A methionine, flexible and hydrophobic, begins the target sequence from the phage PhiH1 repressor protein of Halobacteria. It lies in a site of leucines and other methionines, bordered by acidic residues.

Target sequence: MVPADPSILEFLHSARDPYGDPAILSPSTVSKNVPFGADHVGTRLREDLQDNGLVEQTERGYYRLTPMGDRLMSGEIRPDELSDG

Starting nanobody: QVQLQQSGGGLVQAGGSLRLSCAASGRTFSIFFMGWFRQAPGKEREFVGGINLVSGSTTYADSVRGRFTISRDDAKATVYLQMNSLKPEDTAVYYCATILLRSRGSPNGLYWIWGQGTQVTVSS

In silico complex, binder last:
């Protein structure tokens, strides 16, 4: 995890569609709302954040929080949902 | 790496108060959540409350809502659990925990990092 990751996750968590679900956003849109550039944001979304199941790509260039990512940012994740380090 | 060092705890009479501390060290920029959990003898570890370290938003289990408060001191990289109106049912070992992402090229997944635990005993 790098310094951009918490900011990206919180912005995705704060952005909701009219039904209360996580909004679908591009790296460009995210980068306008966090102190990191679009290329860096795009790399984080595509790689570690997606690889760890926190975000999902809905179509090329567009991402949203997964249900797991949403629960994590809401503080609603149980101890047994993740391995111990 | 991140390590969590707990302090506080001890014996208190019912109705009393305690404050637990959880100090993070290491790569603390990588943490974005801190949770408090507890485990009574013979029971599974259960969620007590948590804080989103980016937004400051807190969430509490129903059993402690209104009695426990989570706060933080960013300068000390420390999160606190203020426990008021303690009941014998609150007796447990209390743990703080955070979640990290494994780096690319390792087995995937989020994983917990746990503090060492601190005993809280509430006598009647």
């Amino acid at each position: 995890m790098v310094p951009a990751d918490p900011s990206i996750l919180e912005f995705l968590h704060s952005a909701r569609d009219p039904y209360g679900d996580p909004a679908i956003l591009s790296p460009s849109t995210v980068s306008k709302n966090v102190p990191f550039g679009a290329d860096h944001v795009g790399t984080r979304l595509r790689e570690d954040l997606q690889d760890n199941g926190l975000v999902e790509q809905t179509e090329r260039g567009y991402y949203r929080l997964t249900p797991m990512g949403d629960r994590l940012m809401s503080g609603e994740i149980r101890p047994d949902e993740l391995s111990d380090g | 790496q991140v390590q969590l060092q707990q302090s506080g705890g001890g014996l208190v009479q019912a109705g009393g108060s305690l404050r637990l501390s959880c100090a993070a060290s290491g790569r603390t920029f990588s943490i974005f959540f801190m949770g408090w959990f507890r485990q009574a003898p013979g029971k599974e570890r259960e969620f007590v409350g948590g804080i989103n370290l980016v937004s400051g938003s807190t969430t509490y289990a129903d059993s402690v809502r209104g009695r426990f408060t989570i706060s933080r001191d960013d300068a000390k990289a420390t999160v606190y659990l203020q426990m008021n109106s303690l009941k014998p049912e609150d007796t447990a070992v209390y743990y703080c925990a955070t979640i990290l992402l494994r780096s690319r090229g390792s087995p995937n997944g989020l994983y917990w990092i746990w503090g060492q635990g601190t005993q809280v005993t509430v006598s009647s």

All complexes were modeled, so every binding outcome is a prediction rather than a measurement. Numbering is sequential along each chain, and all mutations belong to the binder.

Initially, CDR1 covered target Met1, Leu72 and Met73, CDR2 reached target Glu10, and CDR3 stretched from target Glu47 to the C-terminal tail.

## Design 1

N52F+S55H+R104K+L110H was predicted to weaken binding relative to the starting nanobody. Binder Asn52 had hydrogen-bonded to target Glu10 and the Met73 backbone, while binder Leu110 lay against target Leu54, Met68 and Leu82. The variant could not be placed reliably, but phenylalanine cannot make those bonds, and polar histidine may suit that hydrophobic patch poorly.

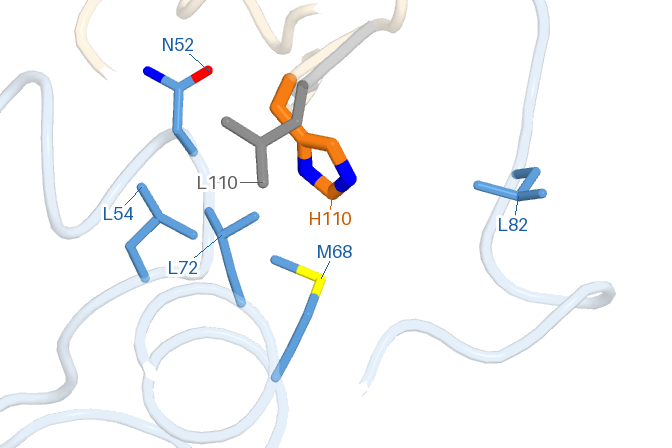
L110H, with the old side chain gray, the new one orange, and target residues including Leu54, Met68 and Leu82 blue. Throughout, dashed lines are the polar contacts of just the one model drawn; the description keeps to bonds found in a majority of the models.

## Design 2

S30N+W112E was predicted to be deleterious, and its position on the target was uncertain. Binder Ser30 had touched target Met1, and binder Trp112 had covered target Ile77, Pro79 and Leu82. Glutamate may have replaced that broad nonpolar contact poorly.

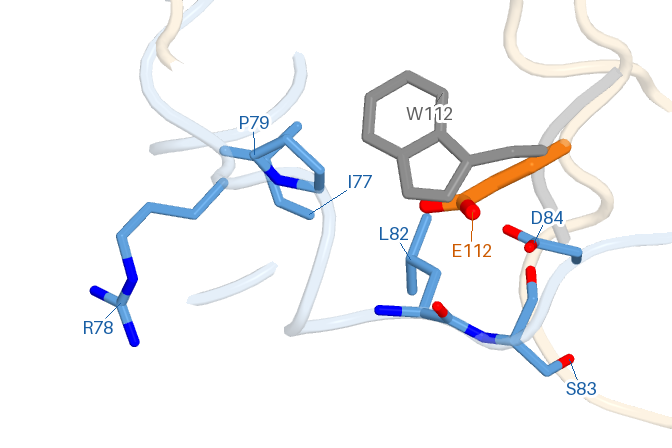
W112E, superimposed on the earlier pose, near target Ile77, Pro79 and Leu82.

## Design 3

With F32Y+G109L+L110R, the nanobody was predicted to bind more weakly, and no dependable complex emerged. Binder Phe32 had contacted target Met1, Leu72 and Met73, and the binder's Gly109 backbone had bonded to target Asn52. Placing a charge in binder Leu110's hydrophobic patch was one plausible cause.

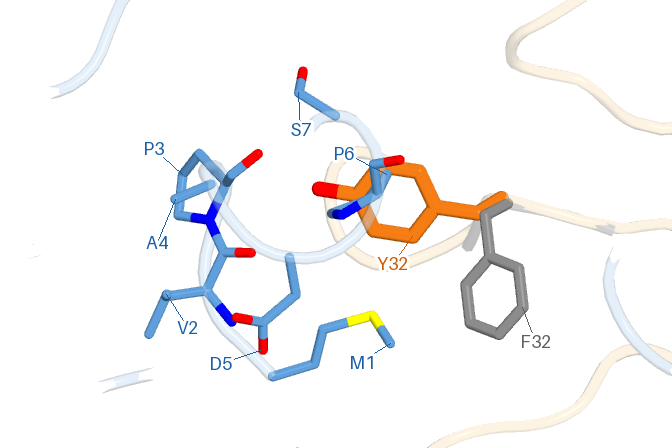
F32Y, superimposed on the earlier pose, beside target Met1 through Ser7.

## Design 4

S30N+Y111R+W112F was predicted to strengthen binding and became the current lead. Binder Asn30 still touched target Met1, whereas binder Arg111 lost the tyrosine's contact with target Gly85. Binder Phe112 gave up the tryptophan's hydrogen bonds but stayed against target Ile77 and Leu82, and binder Phe33 gained target Leu72 and Ile77. A smaller ring may have let the interface settle differently, although no mutation was isolated.

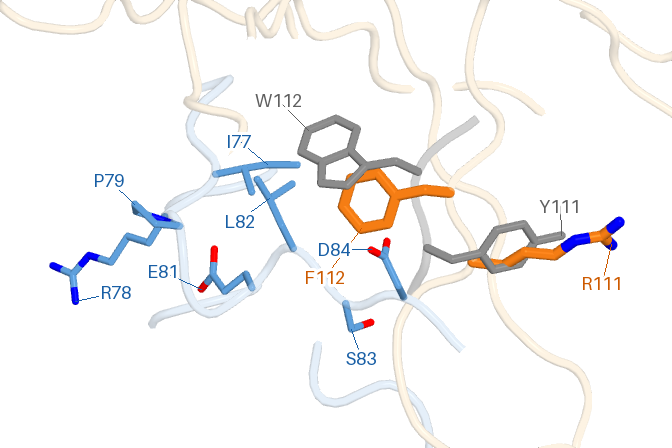
W112F+Y111R beside target Ile77, Pro79 and Leu82.

## Design 5

F33T+N52Y+S57Y was predicted to be strongly deleterious and gave no reliable pose. Binder Ser57 had only grazed the target. Likelier causes were the loss of binder Phe33's ring from target Leu72, Gly75 and Ile77, or a bulky tyrosine replacing the asparagine beside target Met73.

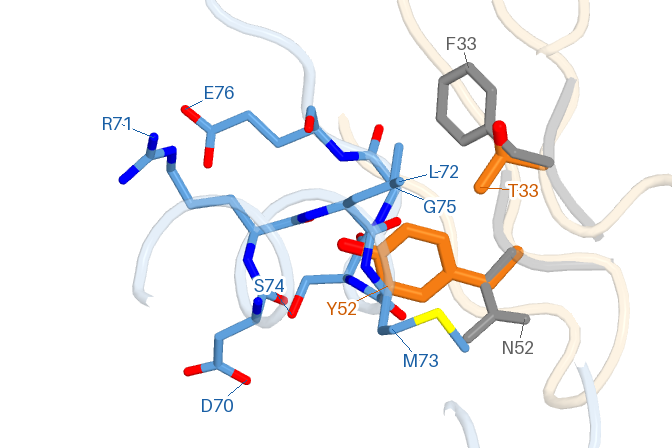
F33T+N52Y, overlaid on the earlier pose, near target Leu72, Met73 and Gly75.

## Design 6

For T59I+L101F+R102S+R104W, much weaker binding was predicted, with no trustworthy structure. The mutations removed binder Thr59's hydroxyl, a partner of the target Ser74 backbone, and binder Arg104's salt bridges to target Glu47 and Asp51. They also enlarged binder Leu101, possibly crowding target Met1, Asn52 and Leu54.

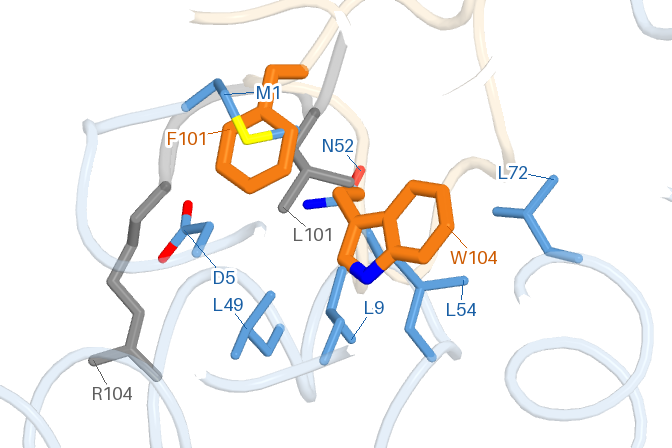
L101F+R104W, overlaid on the earlier pose, with target Met1, Leu49, Asn52 and Leu54.

## Design 7

S55K+L101R was predicted to weaken binding greatly. Binder Ser55 had been peripheral, whereas binder Leu101 rested on target Met1 and Leu54. The new contacts were unresolved, but burying arginine's charge among nonpolar side chains would probably be costly.

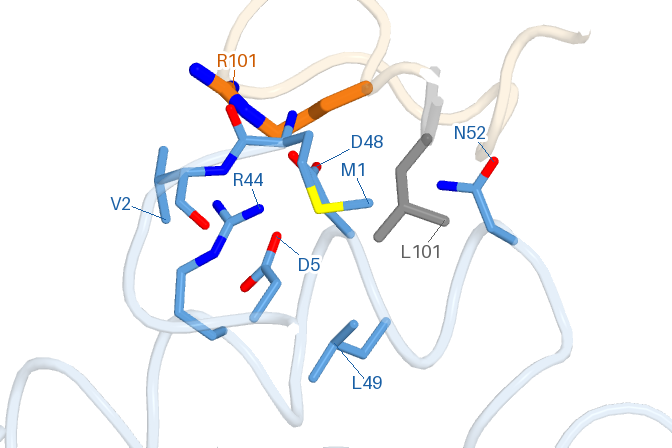
L101R, superimposed on the earlier pose, near target Met1, Leu49 and Asn52.

## Design 8

The F32L+G50A variant was predicted to bind far more weakly and could not be positioned with confidence. Binder Phe32 had spanned target Met1, Pro6, Leu9, Leu54, Leu72 and Met73, while binder Gly50 brushed target Gly75. Either the lost ring or the added methyl group could have been responsible.

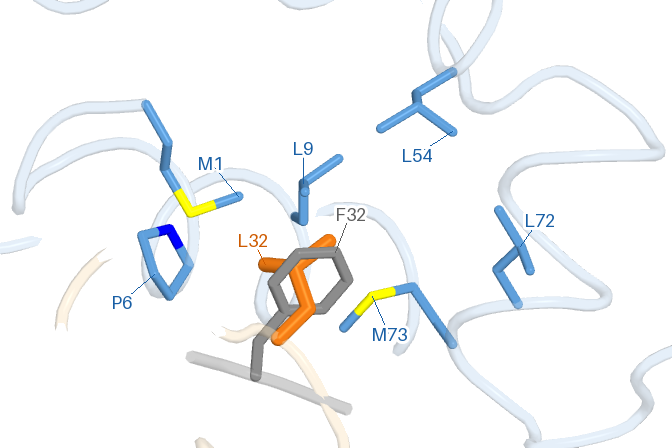
F32L among target Met1, Pro6, Leu9, Leu54, Leu72 and Met73.

## Design 9

I31L+R104K was predicted to be beneficial and was carried forward. Binder position 31 made no lasting contact before or after, and binder Lys104 lost the arginine's salt bridges, only skimming target Glu47 and Asp48. Elsewhere, binder Asn30 reached target Pro3 and binder Arg102 paired with target Asp84, so the benefit may have been indirect.

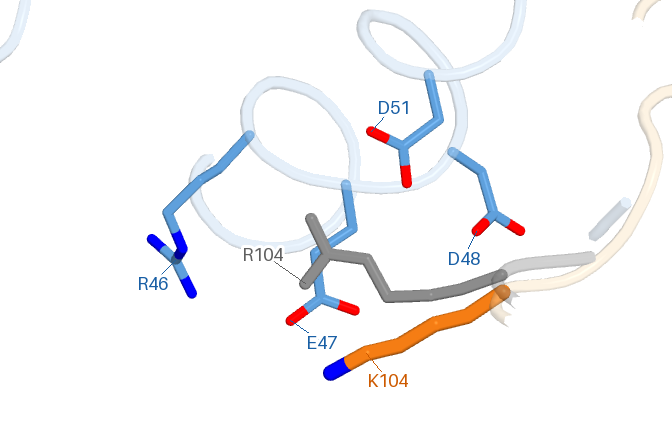
R104K beside target Glu47, Asp48 and Asp51.

## Design 10

I99V alone was predicted to strengthen binding and joined the current lead. Binder Ile99 had rested against target Leu72, while valine, one carbon smaller, only grazed target Met1 and Leu72. These contacts did not explain the gain.

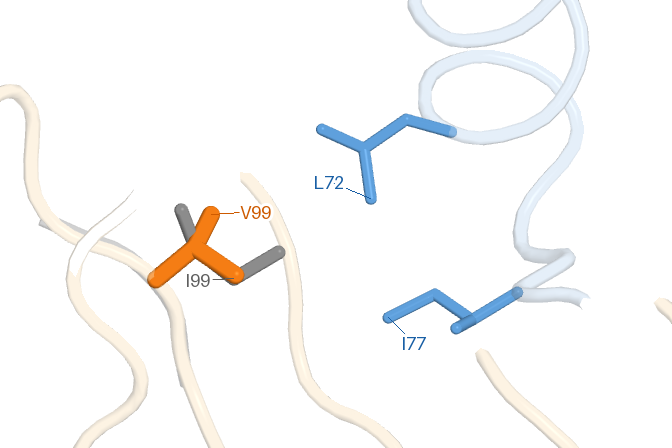
I99V near target Leu72 and Ile77.

## Design 11

K104S was predicted to be neutral and was not kept. A marginal contact with target Asp48 gave way to a hydrogen bond with target Asp51. Such bonds often add little, because water is a competing partner.

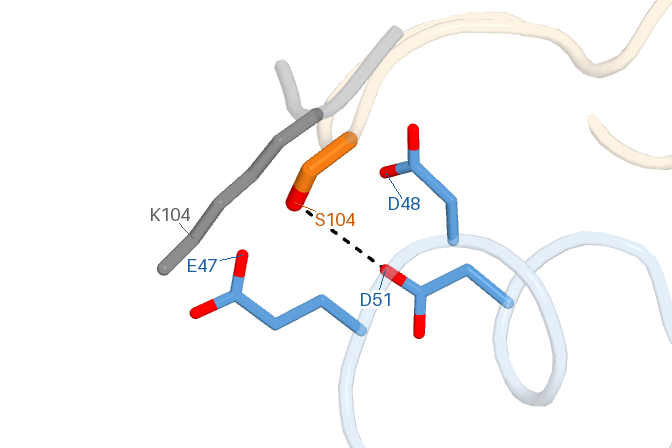
K104S with target Glu47, Asp48 and Asp51.

## Design 12

Carrying F32L+N52S+N108S+F112T, the nanobody was predicted to bind more tightly and became the current lead. Binder Leu32 retained only target Met1, and binder Ser52 stayed against target Met73 without the asparagine's hydrogen bonds. Binder Ser108 brushed target Asp51, while binder Thr112 touched target Leu82 and bonded to the Ser83 backbone.

Binder Phe33, Phe37 and Val54 gained target Glu76, Pro79 and Met73, respectively, suggesting that smaller side chains let their neighbors approach. Since F32L was tolerated here, suspicion in design 8 shifted toward G50A.

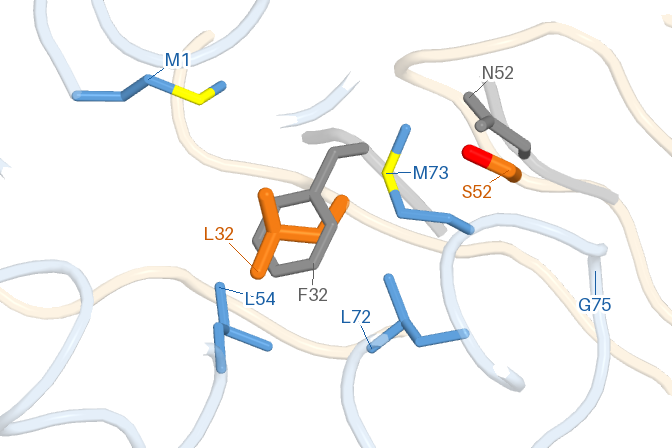
F32L+N52S, with the old binder overlaid on the new pose, near target Met1, Leu72 and Met73.

## Design 13

G50Y+K104H was predicted to be severely deleterious, leaving no credible pose. In the current lead, binder Lys104 formed a salt bridge with target Glu47, but that position had earlier tolerated serine. The likelier problem was tyrosine filling the space between binder Gly50 and target Gly75.

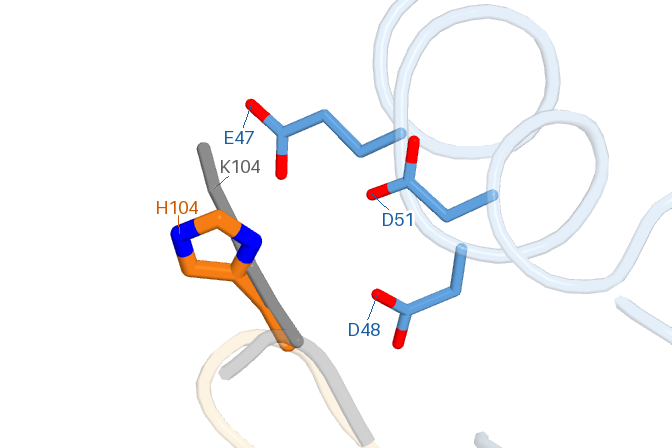
K104H near target Glu47, Asp48 and Asp51.

## Design 14

For L32N+G50R, binding was predicted to weaken sharply. Binder residue 32 moved from target Met1 to Met73, and binder Arg50 met target Gly75 and bonded to the Ser74 backbone. The nanobody shifted, and its Phe33 lost target Leu72 and Glu76. The new contacts apparently did not repay this displacement.

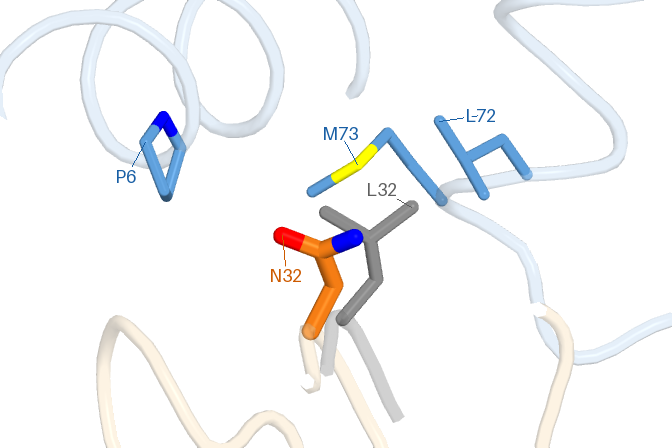
L32N, with the old binder overlaid on the new pose, beside target Pro6, Leu72 and Met73.

## Design 15

F33L+S103G+R111E+T112D was predicted to be neutral, so the current lead stood. Binder Leu33 kept the phenylalanine's partners, suggesting that aromaticity was dispensable, and binder positions 103 and 111 remained peripheral. Binder Asp112 held target Leu82 and bonded to Ser83, so negative charge alone seemed unlikely to explain design 2.

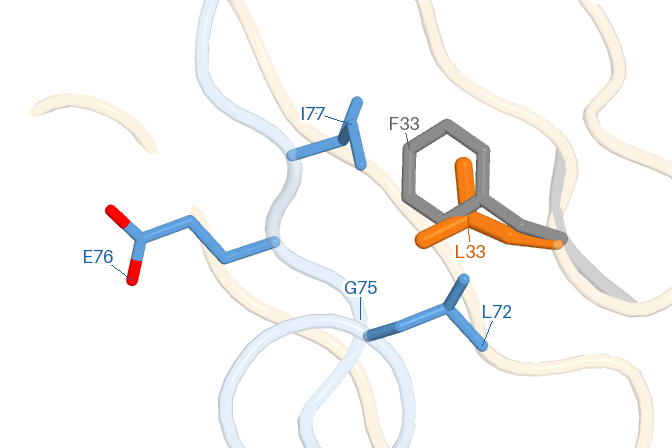
F33L against target Leu72, Gly75, Glu76 and Ile77.

## Design 16

L31Y+S52H+S57T+T58S was predicted to weaken binding substantially. The mutated residues' contacts changed little, but binder Val54 and Ser55 both lost their hold on target Met73. Histidine may have propped CDR2 away, consistent with the other designs bearing a ring at binder position 52.

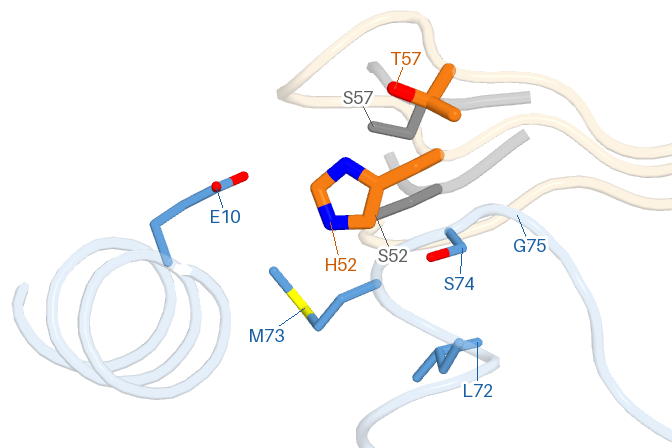
S52H+S57T near target Glu10, Met73 and Ser74.

## Design 17

I51T+R111S was predicted to leave binding about unchanged and was not retained. Both binder positions only skimmed the target, before and after. Binder Leu110 gained target Leu72 and Ile77 while binder Phe33 lost target Leu72 and Glu76, changes that may have offset each other.

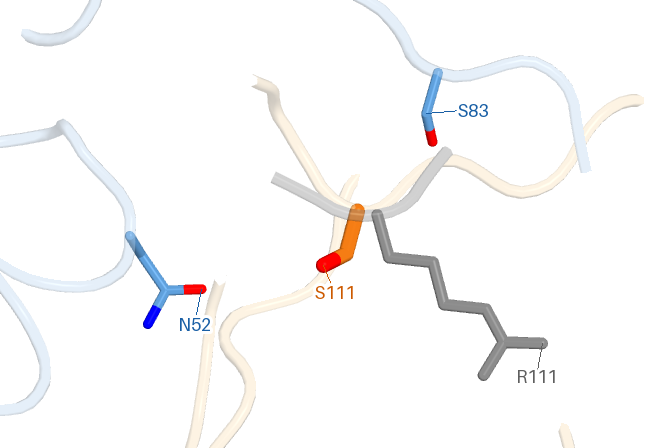
R111S with target Asn52 and Ser83.

## What the target favors

Design 12 was the best overall and was predicted to bind far more tightly than the starting nanobody. It had accumulated S30N+I31L+F32L+N52S+I99V+R104K+N108S+Y111R+W112T.

Final sequence: QVQLQQSGGGLVQAGGSLRLSCAASGRTFNLLFMGWFRQAPGKEREFVGGISLVSGSTTYADSVRGRFTISRDDAKATVYLQMNSLKPEDTAVYYCATVLLRSKGSPSGLRTIWGQGTQVTVSS

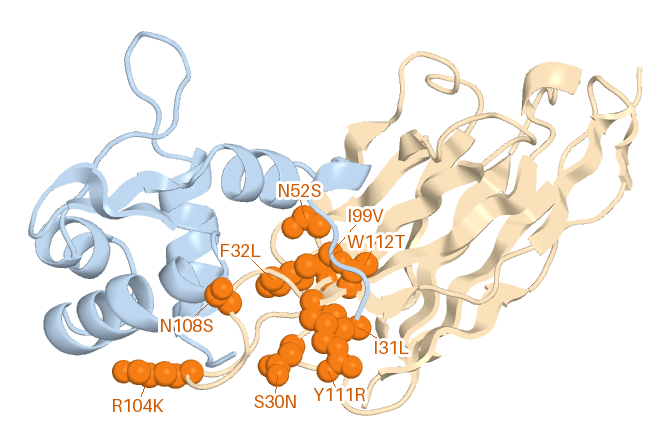
The final complex, with the target pale blue, the binder pale orange and the mutated side chains as orange spheres.

The predictions favored hydrophobic side chains over the target's nonpolar patches: binder Leu101 against target Met1 and Leu49, binder Leu110 against target Leu54 and Met68, and phenylalanine or leucine at binder position 33 against target Leu72 and Ile77. Binder position 32 accepted phenylalanine or leucine beside target Met1, and valine was preferred to isoleucine at 99. Around these, binder Asn30, Ser55, Thr59 and Thr112 supplied hydrogen bonds to the target backbone.

Facing target Met73 through Gly75, the models favored small binder residues, glycine at 50 and serine at 52. At the acidic edge, binder position 104 accepted lysine or serine and did not appear to need a salt bridge. The predictions argued against any side chain at binder position 50, rings at 52, phenylalanine or arginine at 101, and histidine or arginine at 110, although each was tested only alongside other mutations.